Redesigning a nanobody against an RrF2 family transcriptional regulator from Cedecea

The target regulator: MIISSRHDVALAFLIHLAGENKSVAKIAHNTGSSLSNMEHTATVLRHAGLITSIRGKTGGYALTRSLEQITVGDIFDAVGTETKRRGYGLFDEIHRRLKDVAVSDLLARRSCTK

The starting nanobody: QVQLVESGGGLVQAGGSLRLSCGASGTFDSIIVMGWYRQASGKQRELVASIESDGSPYYADSVKGRFTISRDNAKNTVYLQMNSLKPEDTAVYYCKAVIRIGGEYHPYWGQGTQVTVSS

The site is mostly helical and centres on target H47, which is surrounded by binder V33 from CDR1 and S50, E52 and Y58 from CDR2. Binder E52 also forms a salt bridge with target R46. CDR3 reaches target A48, G49, T64 and R65, while the framework meets target D77 and H95. Numbering is sequential along each chain rather than by an antibody scheme.

All structures and binding outcomes here come from computation, not measurement. Every change is made in the binder, and each design is built on and compared with the best so far, which I call the template.

1. S50Y and V98M replace a serine that hydrogen bonds to the side chain and backbone of target H47, and a CDR3 valine resting on target G49. The predicted outcome, relative to the template, is a large loss. No reliable complex emerges, so there are no new contacts to read. A tyrosine ring may be too big for the serine's place, though the methionine could also contribute.

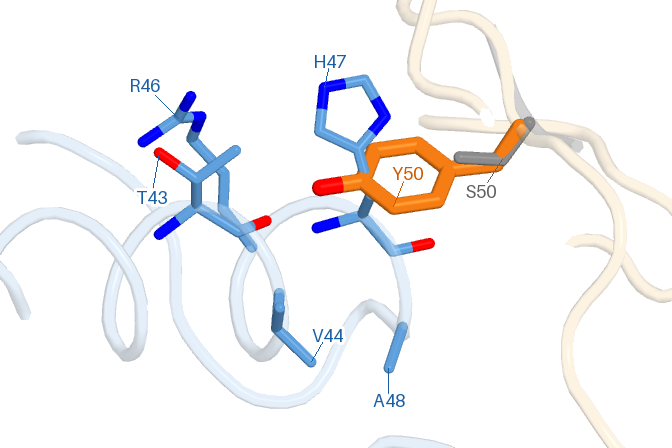
S50Y overlaid on the template's pose near target T43, V44 and R46 to A48, with the old side chain gray, the new one orange and target residues blue. Dashes in these pictures mark polar contacts in a single prediction; the text counts only contacts that most of the models share.

2. S50E changes the same partner of target H47, and Y105R replaces a CDR3 ring lying against target T64. After these changes, the nanobody is expected to bind far less tightly. Its placement is uncertain. Glutamate may put a charge where only a small group fits, and arginine gives up a flat aromatic surface.

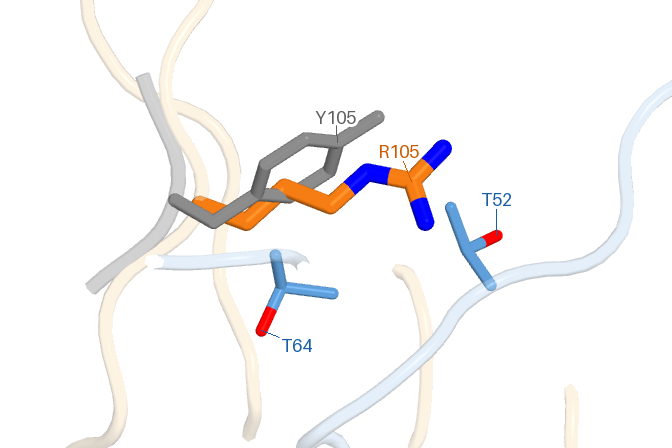
Y105R overlaid on the template's pose, beside target T52 and T64.

3. P57Q, Y58N and Y105L alter a CDR2 proline that grazes target H47, the tyrosine covering target V44 and H47, and the tyrosine on target T64. The calculations predict much weaker binding, with no dependable pose. Losing two rings plausibly strips packing from both CDR2 and CDR3.

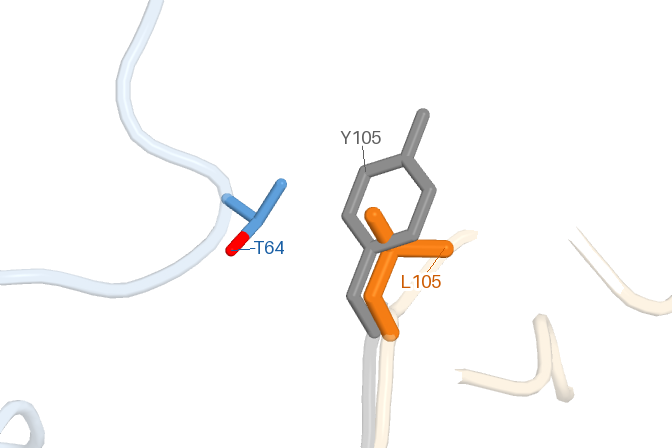
Y105L superimposed on the template's pose, next to target T64.

4. S50K and Y58L remove the hydroxyl bonded to target H47 and the ring against target V44 and H47. Against the template, the prediction is far worse. The complex is unresolved, but I suspect that lysine crowds the histidine, or that leucine covers it poorly.

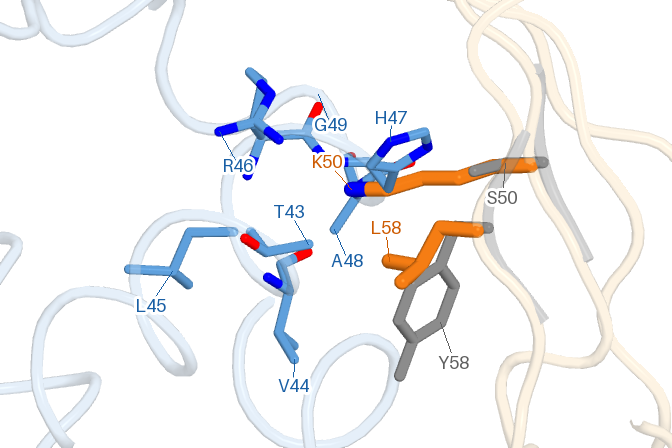
Y58L and S50K overlaid on the template's pose, with target T43 through G49.

5. Y58F removes the hydroxyl from the ring on target V44 and H47, and V98I lengthens the side chain touching target G49. The computed result is a large loss, without a trustworthy pose. Both changes are conservative, and the known contacts do not explain so big a drop.

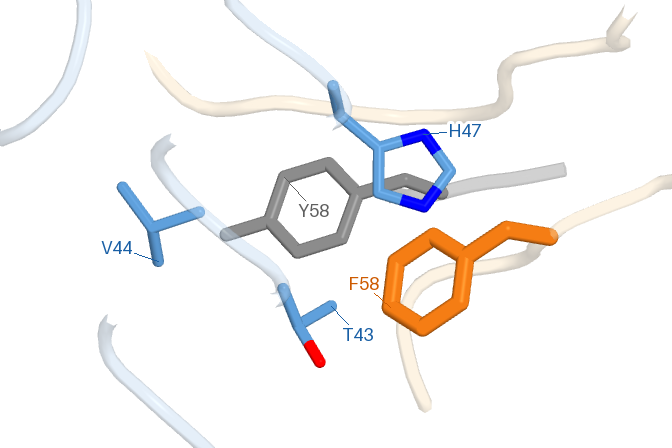
Y58F beside target T43, V44 and H47.

6. I51P and P57K replace CDR2 residues that only brush target H47, while Y105T shortens the residue on target T64. With these changes, the nanobody is expected to bind much more weakly, and it cannot be placed reliably. Proline at 51 removes a backbone NH and could distort the strand carrying binder S50 and E52, although any of the three changes may matter.

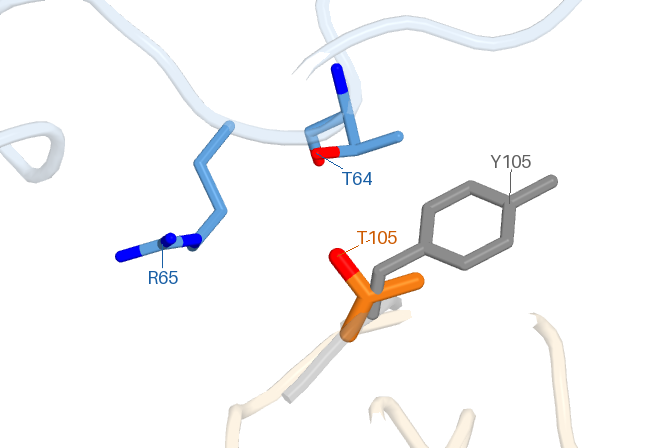
Y105T overlaid on the template's pose, near target T64 and R65.

7. I51L and P57F change those same two residues at the fringe of target H47. Modelling predicts a sharp weakening and gives no convincing complex. Since little direct contact is at stake, an effect on the shape of CDR2 is one possible cause.

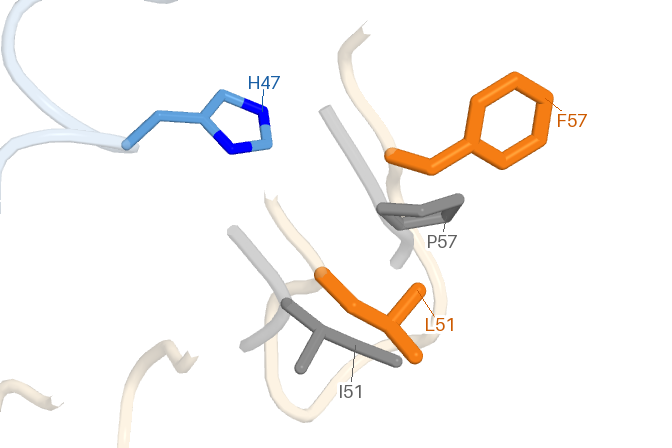
P57F and I51L with target H47.

8. V33Y, Y58S and P107Y replace the valine against target H47, the ring over target V44 and H47, and a CDR3 proline against target R65. This design computes as far worse than the template, and its contacts cannot be assigned. It may crowd one side of the histidine while uncovering another.

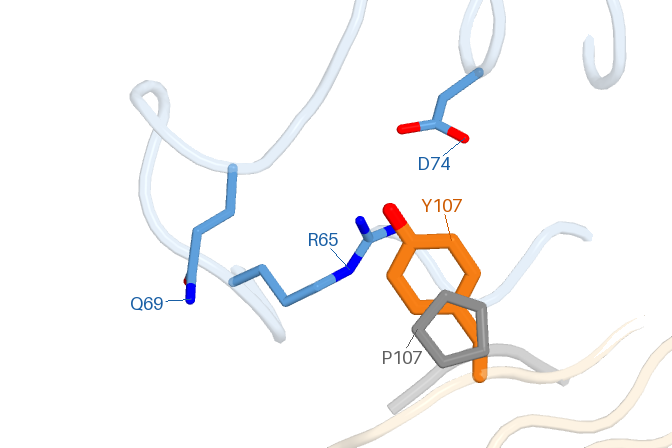
P107Y superimposed on the template's pose, with target R65, Q69 and D74.

9. S50A removes the hydroxyl bonded to target H47, and P107D replaces the proline on target R65. The predicted outcome is a gain, and this becomes the template. Binder A50 packs against target H47, which gains a backbone hydrogen bond with binder S56 and loses its bond with binder E52. The new D107 forms a salt bridge with target R65, though it also sits near the like charge of target D74. The bridge may help, or the adjusted CDR2 contacts may. Either way, the hydroxyl at 50 appears dispensable here.

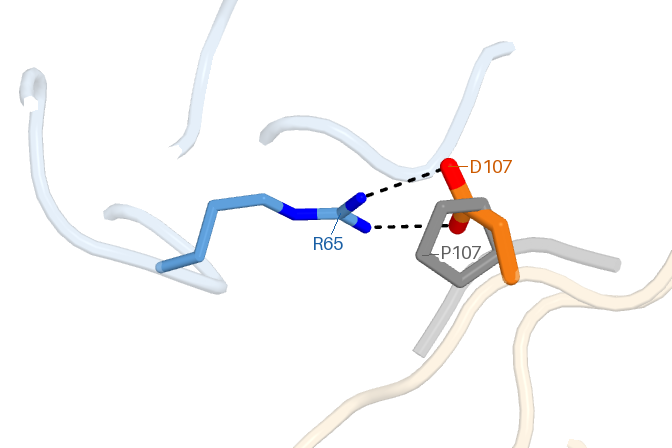
P107D next to target R65.

10. E52W and Y105N replace the glutamate that lies against target R46 and H47, pairing with the arginine, and the ring on target T64. Following these changes, predicted binding is far weaker, with no credible pose. Tryptophan cannot keep the salt bridge and needs more room, while asparagine offers less packing surface, so both are plausible causes.

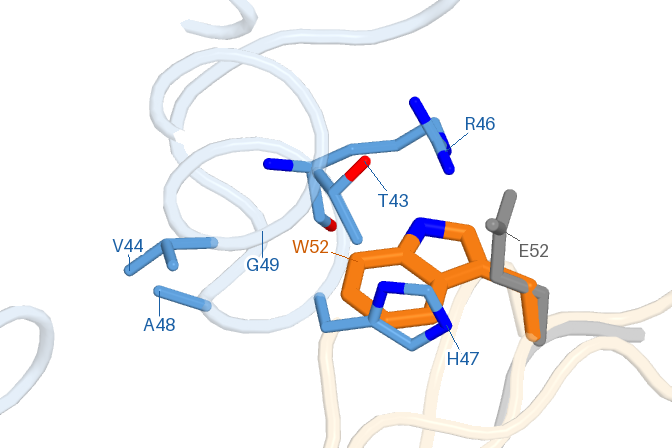
E52W overlaid on the template's pose, among target T43, V44 and R46 to G49.

11. V33T and P57T put threonine in place of the valine packed against target H47 and the proline that skims it. The calculations predict much weaker binding and leave the pose undetermined. Threonine is about valine's size, so a polar group in a nonpolar contact could be the problem, but this design alone cannot separate the two changes.

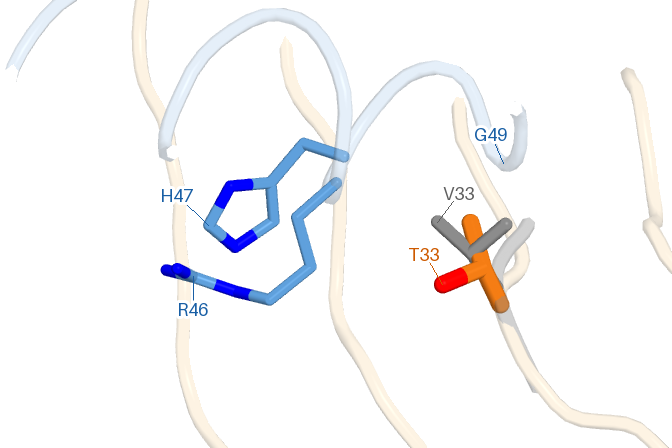
V33T near target R46, H47 and G49.

12. A50S, D54S and P57T change the alanine against target H47, a CDR2 aspartate with no consistent target contact, and the proline at the histidine's edge. The prediction is better than the template, and all three carry forward. Binder S50 both packs against and hydrogen bonds to target H47. Framework L47 now touches that histidine too, while the backbone bond involving binder S56 is lost. S54 and T57 make little or no contact, so any benefit from them is probably indirect. Since T57 is tolerated here, V33T becomes the likelier culprit in design 11.

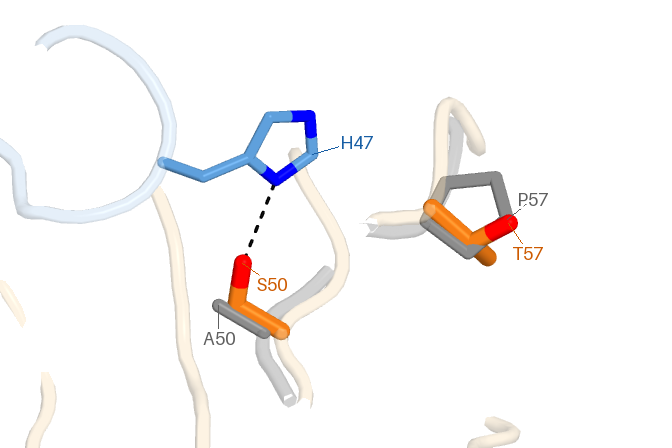
A50S and P57T beside target H47.

13. S50K and Y58R replace the restored serine on target H47 and the tyrosine across target V44 and H47. Compared with the template, the modelled outcome is a large loss. No reliable contacts are available, but two long cations near target R46 could bring both crowding and repulsion.

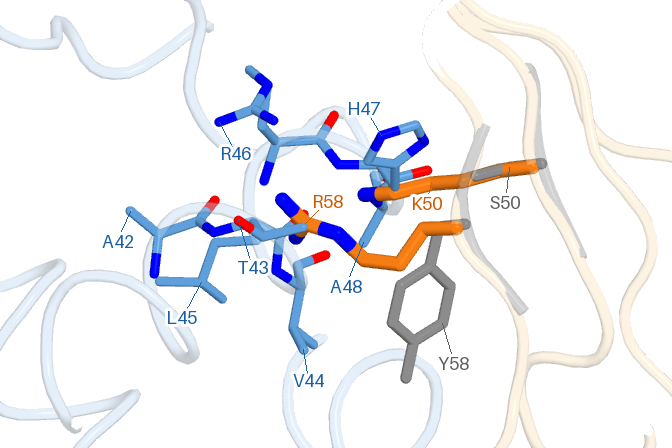
Y58R and S50K overlaid on the template's pose, with target A42 through A48.

14. E52Y and Y58K remove the salt bridge partner of target R46 and the ring on target V44 and H47. The resulting nanobody is expected to bind far less tightly, and its orientation is unclear. Dropping an acid and adding a base probably suits this arginine-bearing patch poorly.

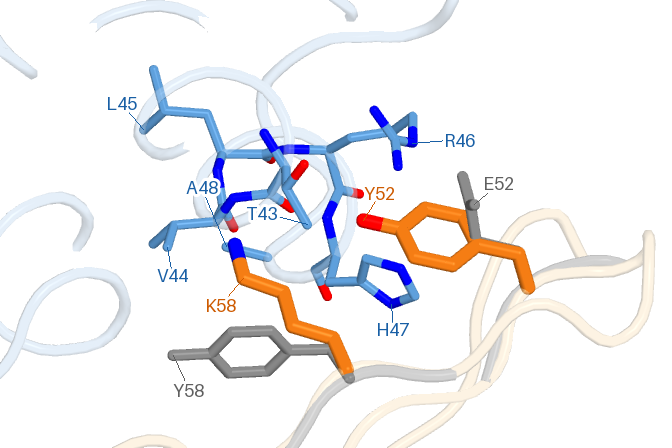
E52Y and Y58K superimposed on the template's pose, with target T43 through A48.

15. S56Y, Y58R and Y105W replace a CDR2 serine that hydrogen bonds to target H47, the ring over target V44 and H47, and the ring on target T64. Modelling predicts a steep fall in binding, with no well-defined complex. Position 105 stays aromatic, but two partners of the histidine are altered at once, which may be enough to undo the fit.

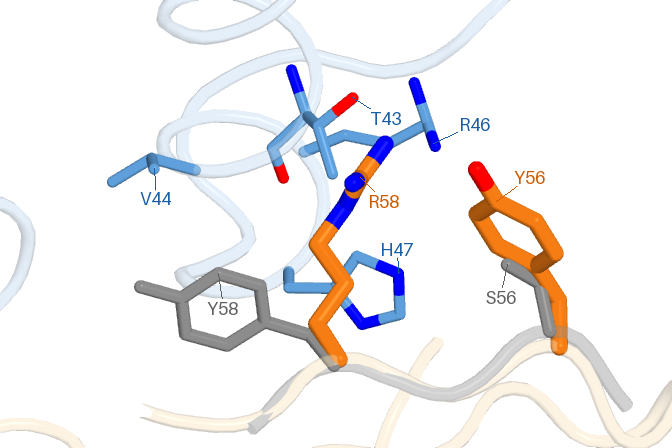
Y58R and S56Y overlaid on the template's pose, near target T43, V44, R46 and H47.

16. Y58R, V98L and Y105R change the residues on target V44 and H47, on G49 and on T64, respectively. The design computes as far worse than the template, and the nanobody docks differently. Binder R58 and L98 now lie against target R65. Binder R105 hydrogen bonds to the backbone of target Q69 and forms a salt bridge with target D74, but is close to the positive target R65. These contacts apparently do not make up for the original arrangement.

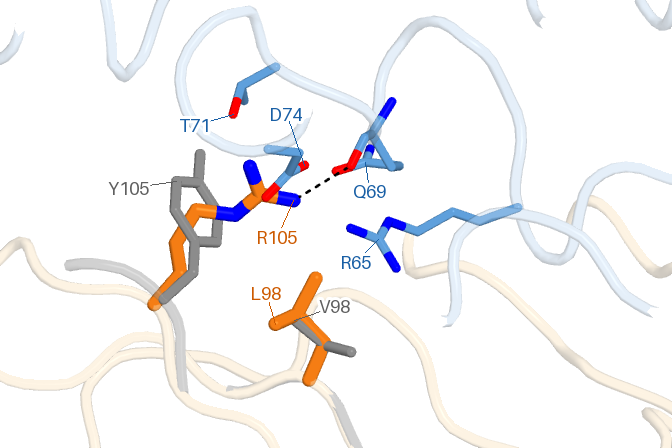
Y105R and V98L with the old binder laid onto the new pose, near target R65, Q69, T71 and D74.

17. E104S changes a CDR3 glutamate with no lasting target contact, and D107P removes the aspartate paired with target R65 and close to target D74. The predicted outcome is a gain, and both changes are kept. P107 again rests against target R65, binder S50 regains its bond to the backbone of target H47, and binder E52 hydrogen bonds to that histidine again. Relief of repulsion or a stiffer loop may outweigh the lost salt bridge, though E104S could share the credit.

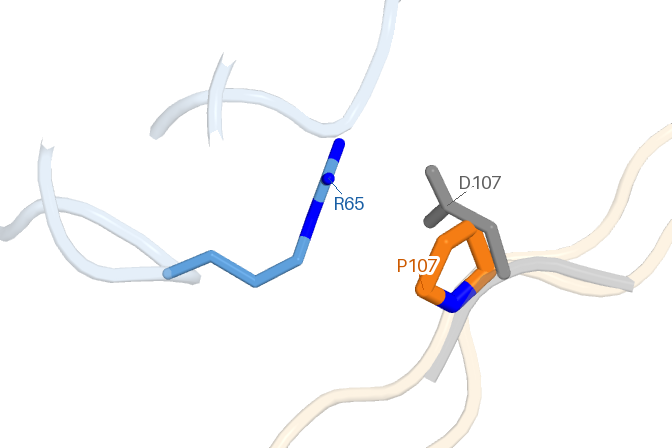
D107P beside target R65.

The best design overall is design 17: QVQLVESGGGLVQAGGSLRLSCGASGTFDSIIVMGWYRQASGKQRELVASIESSGSTYYADSVKGRFTISRDNAKNTVYLQMNSLKPEDTAVYYCKAVIRIGGSYHPYWGQGTQVTVSS

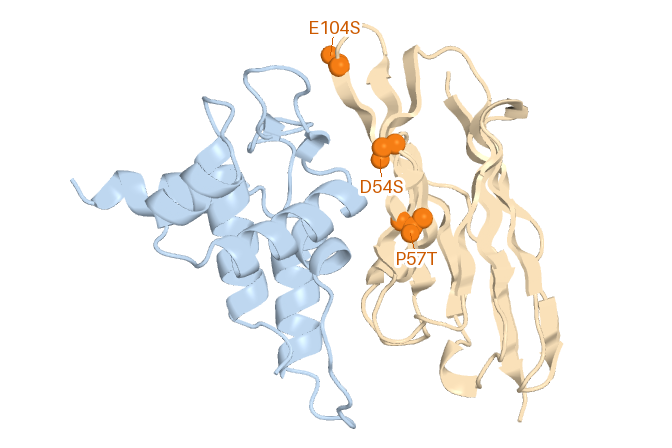
The final complex, with the target pale blue, the binder pale orange and the side chains that differ from the start as orange spheres.

This design is predicted to bind far better than the start, with moderate confidence in its interface. Positions 50 and 107 are back to their original residues, so the net changes are D54S, P57T and E104S. None makes a substantial target contact, and none is tested alone. Loop shape or reduced negative charge may be responsible, but the contacts do not settle it.

The predictions favor a binder that fits closely around target H47. That means a small residue at binder position 50 (serine or alanine), valine at 33, serine at 56, tyrosine at 58, and glutamate at 52 to pair with target R46. In CDR3, the best model keeps K96 bonded to the backbone of target A48, with V98, Y105 and P107 against target G49, T64 and R65. Framework Y37, R45 and L47 hold target D77, and framework Q44 meets target H95, although no design varies these positions or binder K96.

The predictions disfavor designs with bulky or charged residues at binder position 50, aromatics at 52, or replacements for V33, Y58, V98 or Y105, even conservative ones. Those changes always come with others, so individual blame remains an inference. What fares best is keeping the contact residues and placing small polar side chains at the loop positions beside them.